User: The target is an NlpC/P60 domain-containing protein from Chitinophagaceae: MKNGYSFLMLTLLVVLYSCSGARKSQKVNVLEQRPDPVESTAAATTSKKENNPGNTAINRSLDQPLDINRYDFVDYAKTFLGTPYKYGSADPDKGLDCSGLLYHIFQHYHVKSPRSSYDYENVGREVSVKKALPGDIILFTGENSRKIGHMGIVTENKDVLKFIHAPGSGTVVTIGRLSGYFEKHFVKIIRVLK

The starting design is a minibinder: DDDLEDMLVALFRLMLQAKDEGDEELFKILAEAWKEVFEQKMRQQAQEEDDDDDDDDEERRQERQQRWFYEDFLEDLMEDL

Here is the predicted structure of the unmutated complex.
């Protein structure tokens, strides 16, 4: 019973605030994602001045660097801040897991991407922490494993590298730091944008 | 069990709000609350496993390891204060 009063006080605090916050966040309308007829579909195209006549397909893959503005990419990722974590989900209305966040973002840009963080091991080009830029993808090992099991998107790299990710059960999409646990589990940073 | 998850998410959002407001004392109280509810969730899941076969449950192992992860993660969040 040593935690009984703590639990009571904790439950009371949550009840006082849960009505004001948790459910409203899921109504961010991220769901509608407004098929972005404007910039995202044509945005690879604001740069499509190339007018490459041999390339009529618009399905892109991570096999070649993507012509996506890295700050637009990060800004879009940040629209999912506050989305509840949900294992196995890439549907922001239900929640997102770590790779589901990236999967959903790449779907927005019509890019074929892996569903699992494990499958990012050989994707893109490796870059050093010092040279990492917003929009780069950071990869971590899973718990008690040398295999990749977690990931995020670099948002800034000043005094400490920061990244957006879905941390795990009981949390929401948020900004993390390359320190502590994440520094211990760091594998590499990969670049998939030009 | 969804109720505990909803409570955890609500507590976590309050922690982030306290962090954004620079309220270190409130953040610490809420972080402690979050940890207590998370431990309750883990105990509830362990009790449910006793009702099932006691097979090796990789999912339960991962959730135990998530607790260790959250200790470091919450400390990193607090450093931004």
């Amino acid at each position: 019973m040593k935690n009984g009063y703590s639990f009571l006080m904790l439950t009371l605090l949550v009840v006082l605030y849960s009505c004001s916050g948790a459910r409203k966040s899921q109504k961010v309308n991220v769901l509608e994602q407004r098929p972005d007829p404007v910039e995202s579909t044509a945005a690879a195209t604001t740069s499509k001045k190339e007018n490459n006549p041999g390339n009529t397909a618009i399905n892109r893959s991570l096999d070649q660097p993507l012509d996506i503005n890295r700050y637009d990419f990060v800004d879009y990722a940040k629209t999912f801040l506050g989305t509840p974590y949900k294992y196995g989900s890439a549907d922001p209305d239900k929640g997102l897991d770590c790779s589901g966040l990236l999967y959903h973002i790449f779907q927005h840009y019509h890019v074929k991407s892996p569903r699992s963080s494990y499958d990012y091991e050989n994707v893109g080009r490796e870059v050093s922490v010092k040279k990492a830029l917003p929009g780069d993808i950071i990869l971590f090992t899973g718990e008690n494993s040398r295999k990749i099991g977690h990931m995020g998107i670099v948002t800034e790299n000043k005094d400490v590298l920061k990244f957006i990710h879905a941390p795990g059960s009981g949390t929401v999409v948020t900004i993390g730091r390359l320190s502590g646990y994440f520094e211990k589990h760091f594998v590499k940073i990969i670049r998939v944008l030009k | 069990d969804d109720d505990l998850e909803d409570m955890l998410v609500a507590l976590f959002r309050l922690m982030l709000q306290a962090k954004d407001e620079g309220d270190e004392e409130l953040f610490k109280i809420l972080a402690e609350a979050w940890k207590e509810v998370f431990e309750q969730k883990m105990r509830q899941q362990a009790q449910e496993e006793d009702d099932d076969d006691d097979d090796d449950d990789e999912e339960r192992r991962q959730e135990r390891q998530q607790r260790w992860f959250y200790e470091d993660f919450l400390e990193d969040l607090m450093e931004d204060l």

Where do they meet?

Reply: All structures and binding effects here are computational predictions, not experimental measurements. The binder's first two helices meet target loop residues S169 to V172 and a target helix around L10. Its third helix lies against target P167, R177, Y181 and F182. Substitutions are always in the binder, and the reference is the best design so far.

User: Is E to Q at position 5, A to P at 10 and F to W at 38 favourable for predicted binding? E5 hydrogen-bonds to target S169 and G170, A10 rests on target S18, and F38 grazes target S169.

Reply: Unfavourable, as modelled. Q5 bonds only to target S169, P10 loses its contact, and W38 still only grazes. Proline may also distort the first helix.

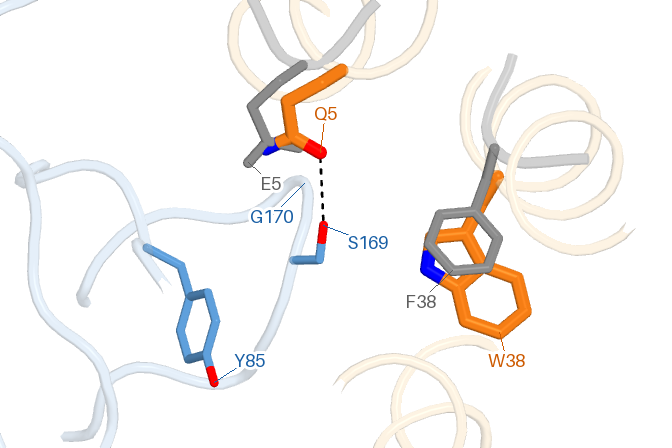
E to Q at 5 and F to W at 38 near target S169 and G170, with old side chains gray, new ones orange and target residues blue. These views use one predicted model apiece and draw its polar contacts as dashes; some don't hold up in repeat predictions, and the text doesn't count them.

User: Stronger, weaker or unchanged: R to F at position 13, F to L at 38 and D to E at 76? R13 hydrogen-bonds to target G82's backbone and touches V172, F38 grazes target S169, and D76 bonds to target S179.

Reply: Predicted much weaker. The binder shifts, L38 loses contact, and E76 adds a bond to target G180. F13 cannot donate arginine's hydrogen bond, which may contribute.

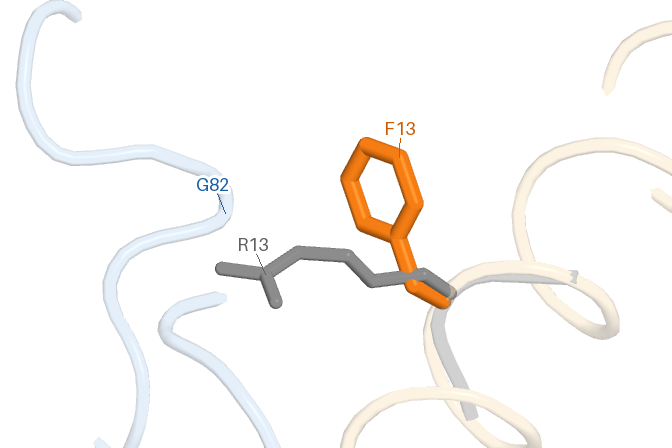
R to F at 13 near target G82, with the old binder laid onto the new pose.

User: Rank E to L at position 5, R to A at 13 and F to Q at 73 against the reference. E5 and R13 make those hydrogen bonds, and F73 lies against target P167, T174 and F182.

Reply: The reference is predicted to bind more strongly. In a shifted pose, L5 and A13 lack the bonds, and Q73 retains only target F182. Both polar and hydrophobic losses could matter.

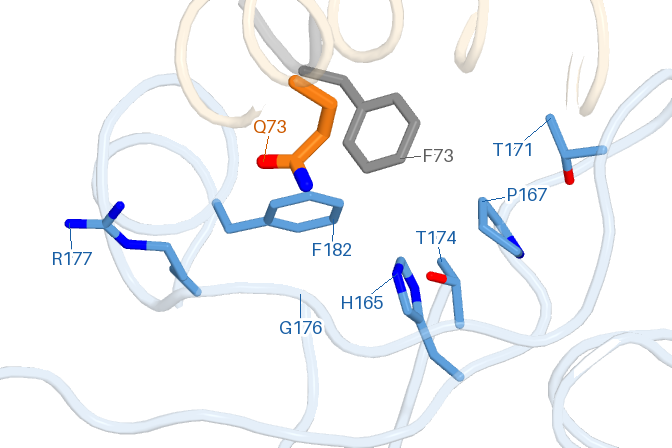
F to Q at 73 near target P167, T174 and F182.

User: Does recognition improve with Q to T at position 40 and F to H at 73? Q40 has no stable contact, and F73 covers that same patch.

Reply: No; predicted recognition is about the same. H73 also retains only target F182, so phenylalanine's wider coverage seems dispensable here.

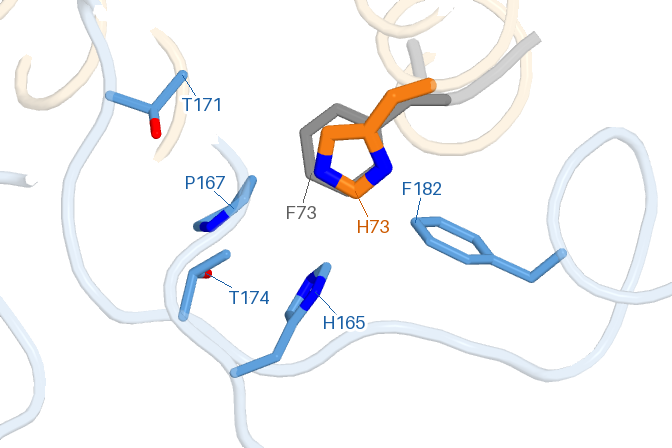
F to H at 73 near target P167 and F182.

User: Is E to W at position 5 with W to A at 68 favourable? E5 bonds to the target loop, and W68 leans on target Y181.

Reply: It looks neutral in the prediction. The binder moves, and A68 leaves target Y181. W5 lies across target S169 and G170, perhaps replacing hydrogen bonds with packing.

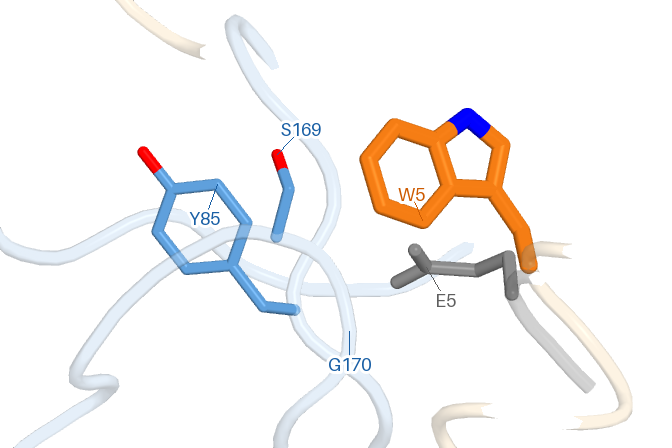
E to W at 5 beside target S169 and G170.

User: How would you classify R to K at position 13, A to T at 33 and D to K at 72? R13 contacts target G82 and V172, A33 touches target L10, and D72 touches target Y181 and salt-bridges to K184.

Reply: No predicted change. The pose shifts and T33 loses contact. K13 keeps target V172 and K72 keeps target Y181, suggesting that their packing suffices without the polar interactions.

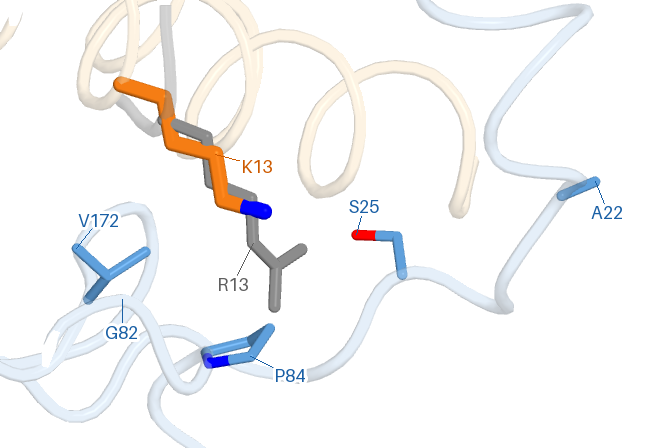
R to K at 13 near target G82 and V172.

User: Which is predicted to bind more strongly, the reference or a mutant with E to D at position 39, Q to H at 62 and D to E at 80? Only D80 has a steady contact, packing and salt-bridging with target R177.

Reply: The mutant is predicted stronger and becomes the reference. H62 reaches target Y87, E80 rests against target R177, and D39 stays clear. Binder D76 gains a backbone bond to target Y181. These additions may help, but no substitution can be credited alone.

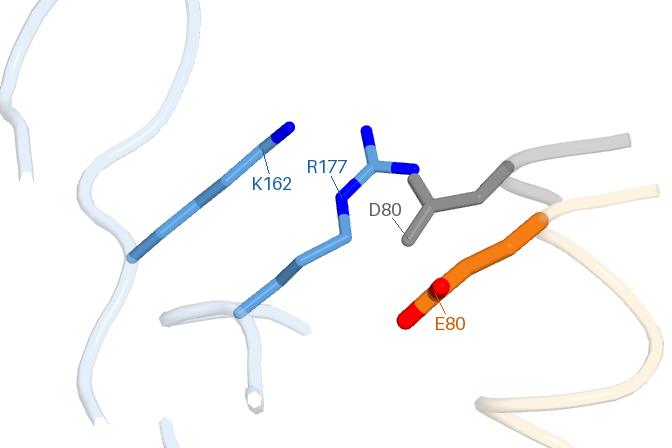
D to E at 80 near target K162 and R177.

User: Does W to T at position 34 with Q to S at 66 improve recognition? W34 covers target G170 and hydrogen-bonds to its backbone, while Q66 skims target P167 to S169.

Reply: No, predicted recognition worsens greatly. T34 loses contact, S66 barely reaches the loop, and the shifted binder loses Y70's bond to target S169. Glycine leaves its backbone exposed, and threonine is probably too short to reach it.

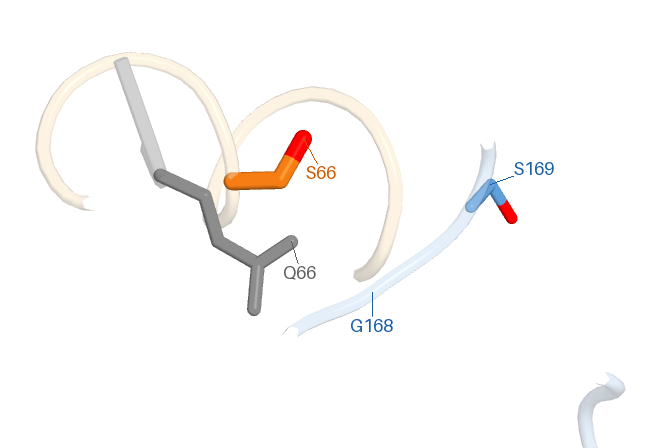
Q to S at 66 near target G168 and S169, with the old binder laid onto the new pose.

User: Is I to M at position 29, W to A at 68 and F to L at 73 favourable? I29 grazes target L10, W68 now only brushes target E143, and F73 touches target P167 and F182.

Reply: The predicted effect is neutral. The pose shifts, and M29 and A68 make no lasting contact. L73 keeps both target partners, so leucine apparently suits this hydrophobic patch.

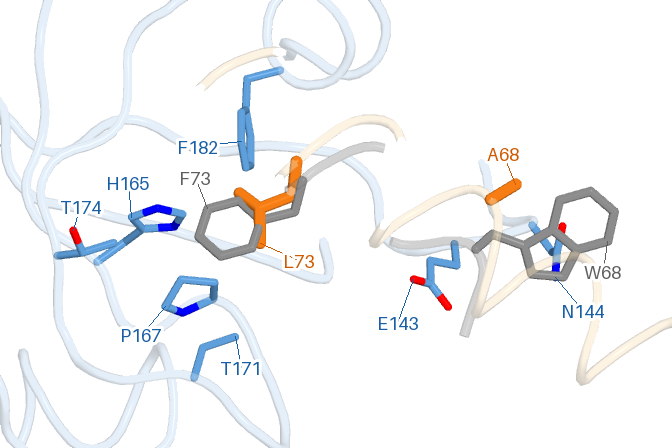
F to L at 73 and W to A at 68, with target E143, P167 and F182.

User: Stronger, weaker or unchanged: L to I at position 16, I to P at 29 and Q to E at 65? They lightly touch target V172 and T174, L10, and E143, respectively.

Reply: Unchanged, by prediction. The binder shifts, I16 meets target L31, P29 loses contact, and E65 skims target E143 and N144. These marginal contacts probably contribute little.

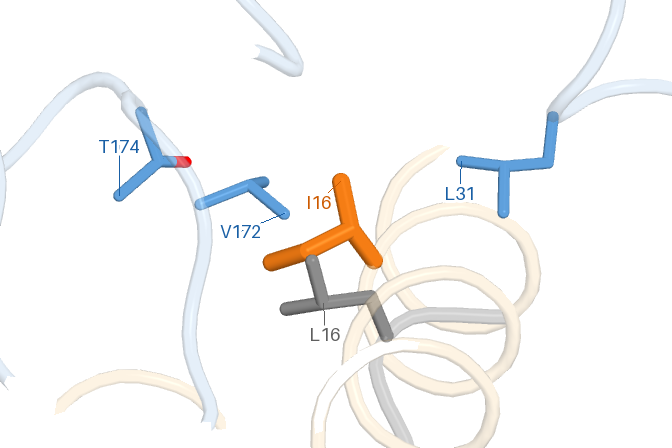
L to I at 16 with target L31, V172 and T174.

User: Rank W to H at position 34, Q to L at 45 and F to L at 73 against the reference. W34 holds target G170, Q45 has no steady partner, and F73 touches target P167 and F182.

Reply: The reference is predicted stronger. H34 keeps the hydrogen bond but loses the packing, L45 stays clear, and L73 keeps its partners. Since L73 is tolerated in an earlier mutant, the smaller ring at 34 is the likelier cause.

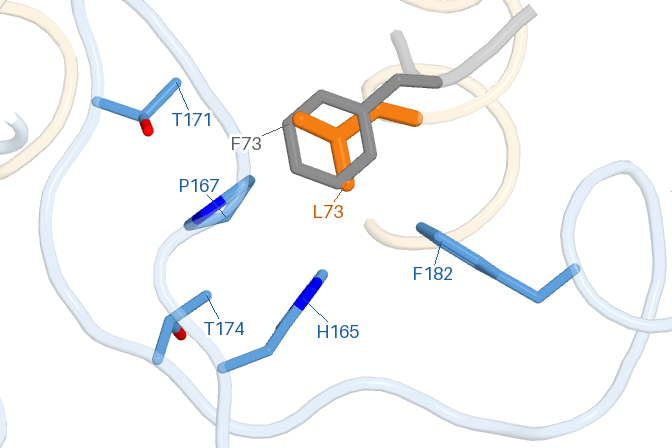
F to L at 73 near target P167 and F182.

User: Does E to I at position 5 with L to E at 8 improve recognition? E5 bonds to target G170's backbone, and L8 rests against that glycine.

Reply: No, modelled recognition worsens. The pose shifts and I5 loses contact. E8 still touches target G170, but a charge may be costly in a spot that leucine covers without one.

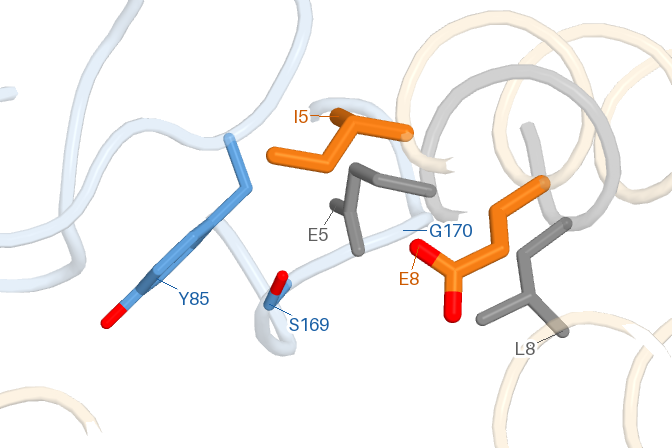
E to I at 5 and L to E at 8 near target S169 and G170.

User: Is E to R at position 5 with Y to R at 70 favourable? E5 bonds to target G170, while Y70 lies on target G168 and S169, bonding to the latter's backbone.

Reply: Strongly unfavourable in the prediction. No reliable pose emerges, so contacts cannot explain it. Both substitutions put long, positive side chains by the same target loop, which may not accommodate them.

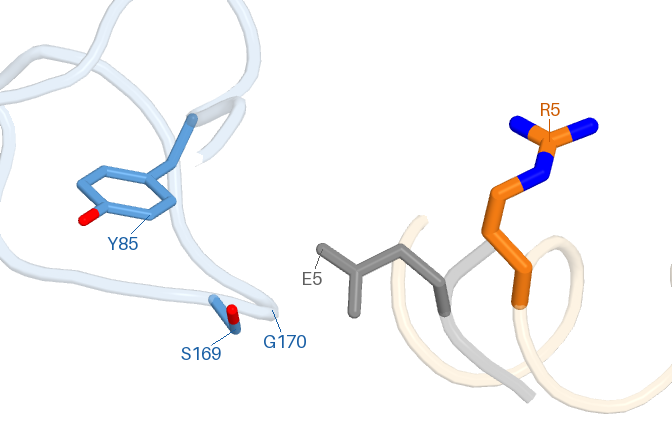
E to R at 5 near target S169 and G170, with the mutant laid onto the earlier design's pose.

User: How would you classify F to V at position 73 with E to K at 80? F73 touches target P167 and F182, and E80 rests on target R177.

Reply: A weaker binder, as modelled. In a shifted pose, V73 keeps only target F182, and K80 approaches target K162. Histidine at 73 loses target P167 without evident cost, so repulsion between the lysines is a plausible cause.

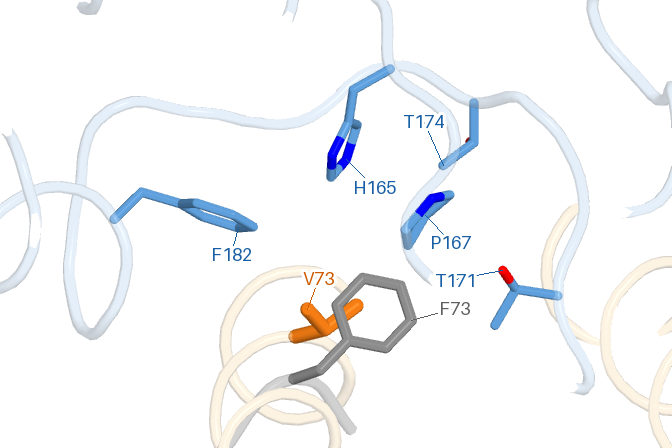
F to V at 73 near target P167 and F182.

User: Rank D to A at position 3 with D to K at 72 against the reference. D3 has no stable contact, and D72 leans on target Y181.

Reply: The mutant is predicted stronger and becomes the reference. A3 stays clear and K72 keeps target Y181. Binder W68 regains that tyrosine and binder L11 meets target L13, which may help. K72 also appears in a neutral mutant, so its own contribution is uncertain.

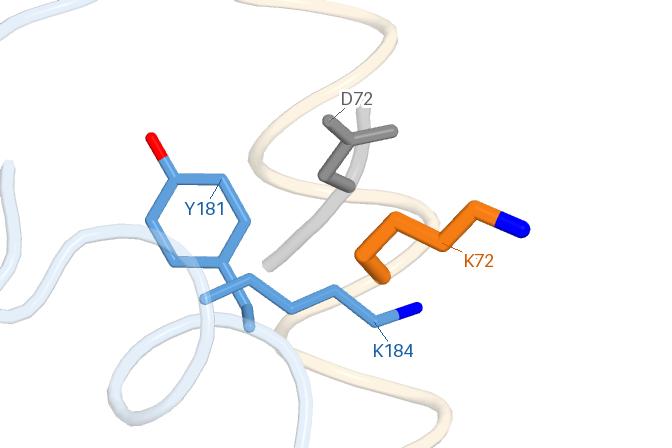
D to K at 72 near target Y181 and K184.

User: Does W to H at position 34 with E to I at 36 improve recognition? W34 covers and bonds to target G170, and E36 has no steady partner.

Reply: No, predicted recognition worsens. H34 keeps both interactions and I36 grazes target F7. However, the binder shifts, losing Y70's bond to target S169 and E80's salt bridge to target R177. Tryptophan's bulk may help seat it.

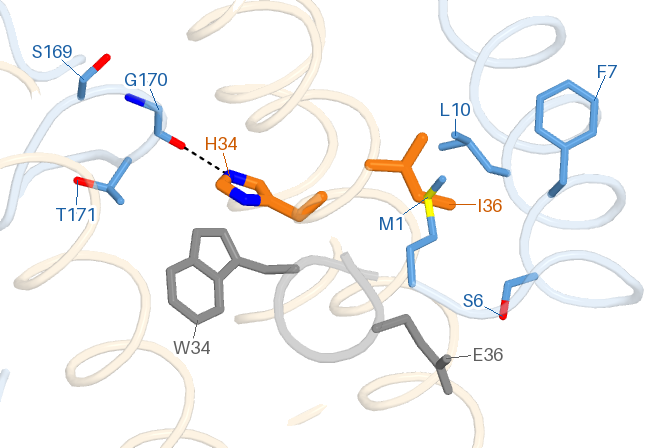
W to H at 34 and E to I at 36 near target G170 and F7.

User: Is F to Y at position 69, D to E at 76 and E to N at 80 favourable? F69 touches target E143, Y181 and F182, D76 touches target G180 and bonds to Y181's backbone, and E80 salt-bridges to target R177.

Reply: The prediction is strongly unfavourable. The pose shifts, Y69 retains only target Y181, and uncharged N80 loses the salt bridge. Both losses may matter. E76 keeps its contacts, though both mutants carrying it fare far worse.

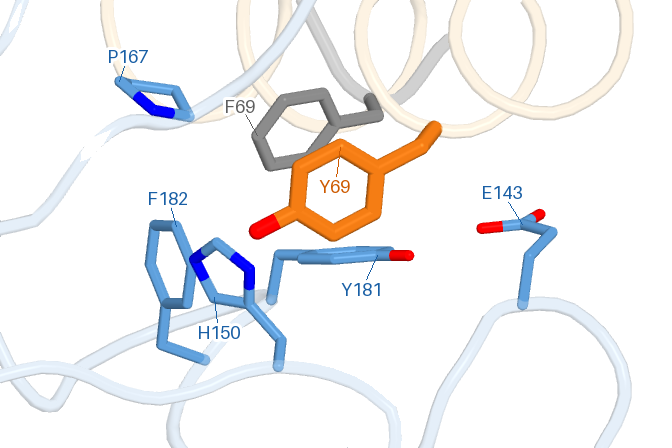
F to Y at 69 near target E143, Y181 and F182.

User: Which design is best overall, and what does this target want?

Reply: The best carries D to A at position 3, E to D at 39, Q to H at 62, D to K at 72 and D to E at 80. It is predicted to bind far better than the start, with a confidently modelled interface: DDALEDMLVALFRLMLQAKDEGDEELFKILAEAWKEVFDQKMRQQAQEEDDDDDDDDEERRHERQQRWFYEKFLEDLMEEL

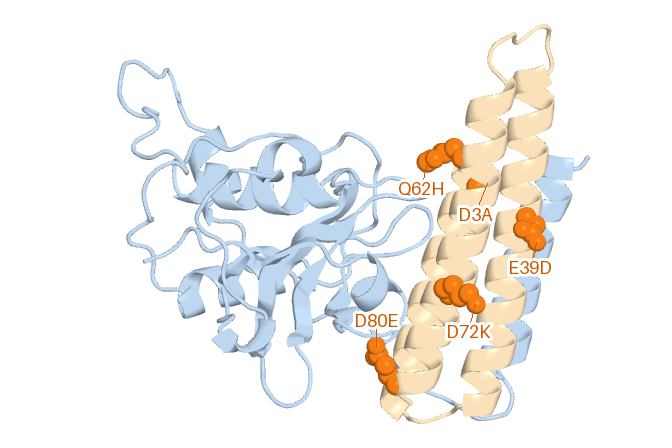
The final complex, with the target pale blue, the binder pale orange and side chains that differ from the start as orange spheres.

The predictions favour covering the target's G168 to V172 loop with large side chains that also hydrogen-bond to its backbone, namely binder W34 and Y70, supported by L8 and F12. Binder position 5 suits glutamate or tryptophan, and 13 suits arginine or lysine.

Against target P167, Y181 and F182, they favour binder F69 and a ring or leucine at 73. Nearby, they favour aspartate at binder position 76 and an acidic residue at 80, facing target R177.

Because the substitutions come in groups, the cautions are inferences: avoid shrinking binder W34, placing charge at 8 or 70, lengthening D76, or making position 80 neutral or positive.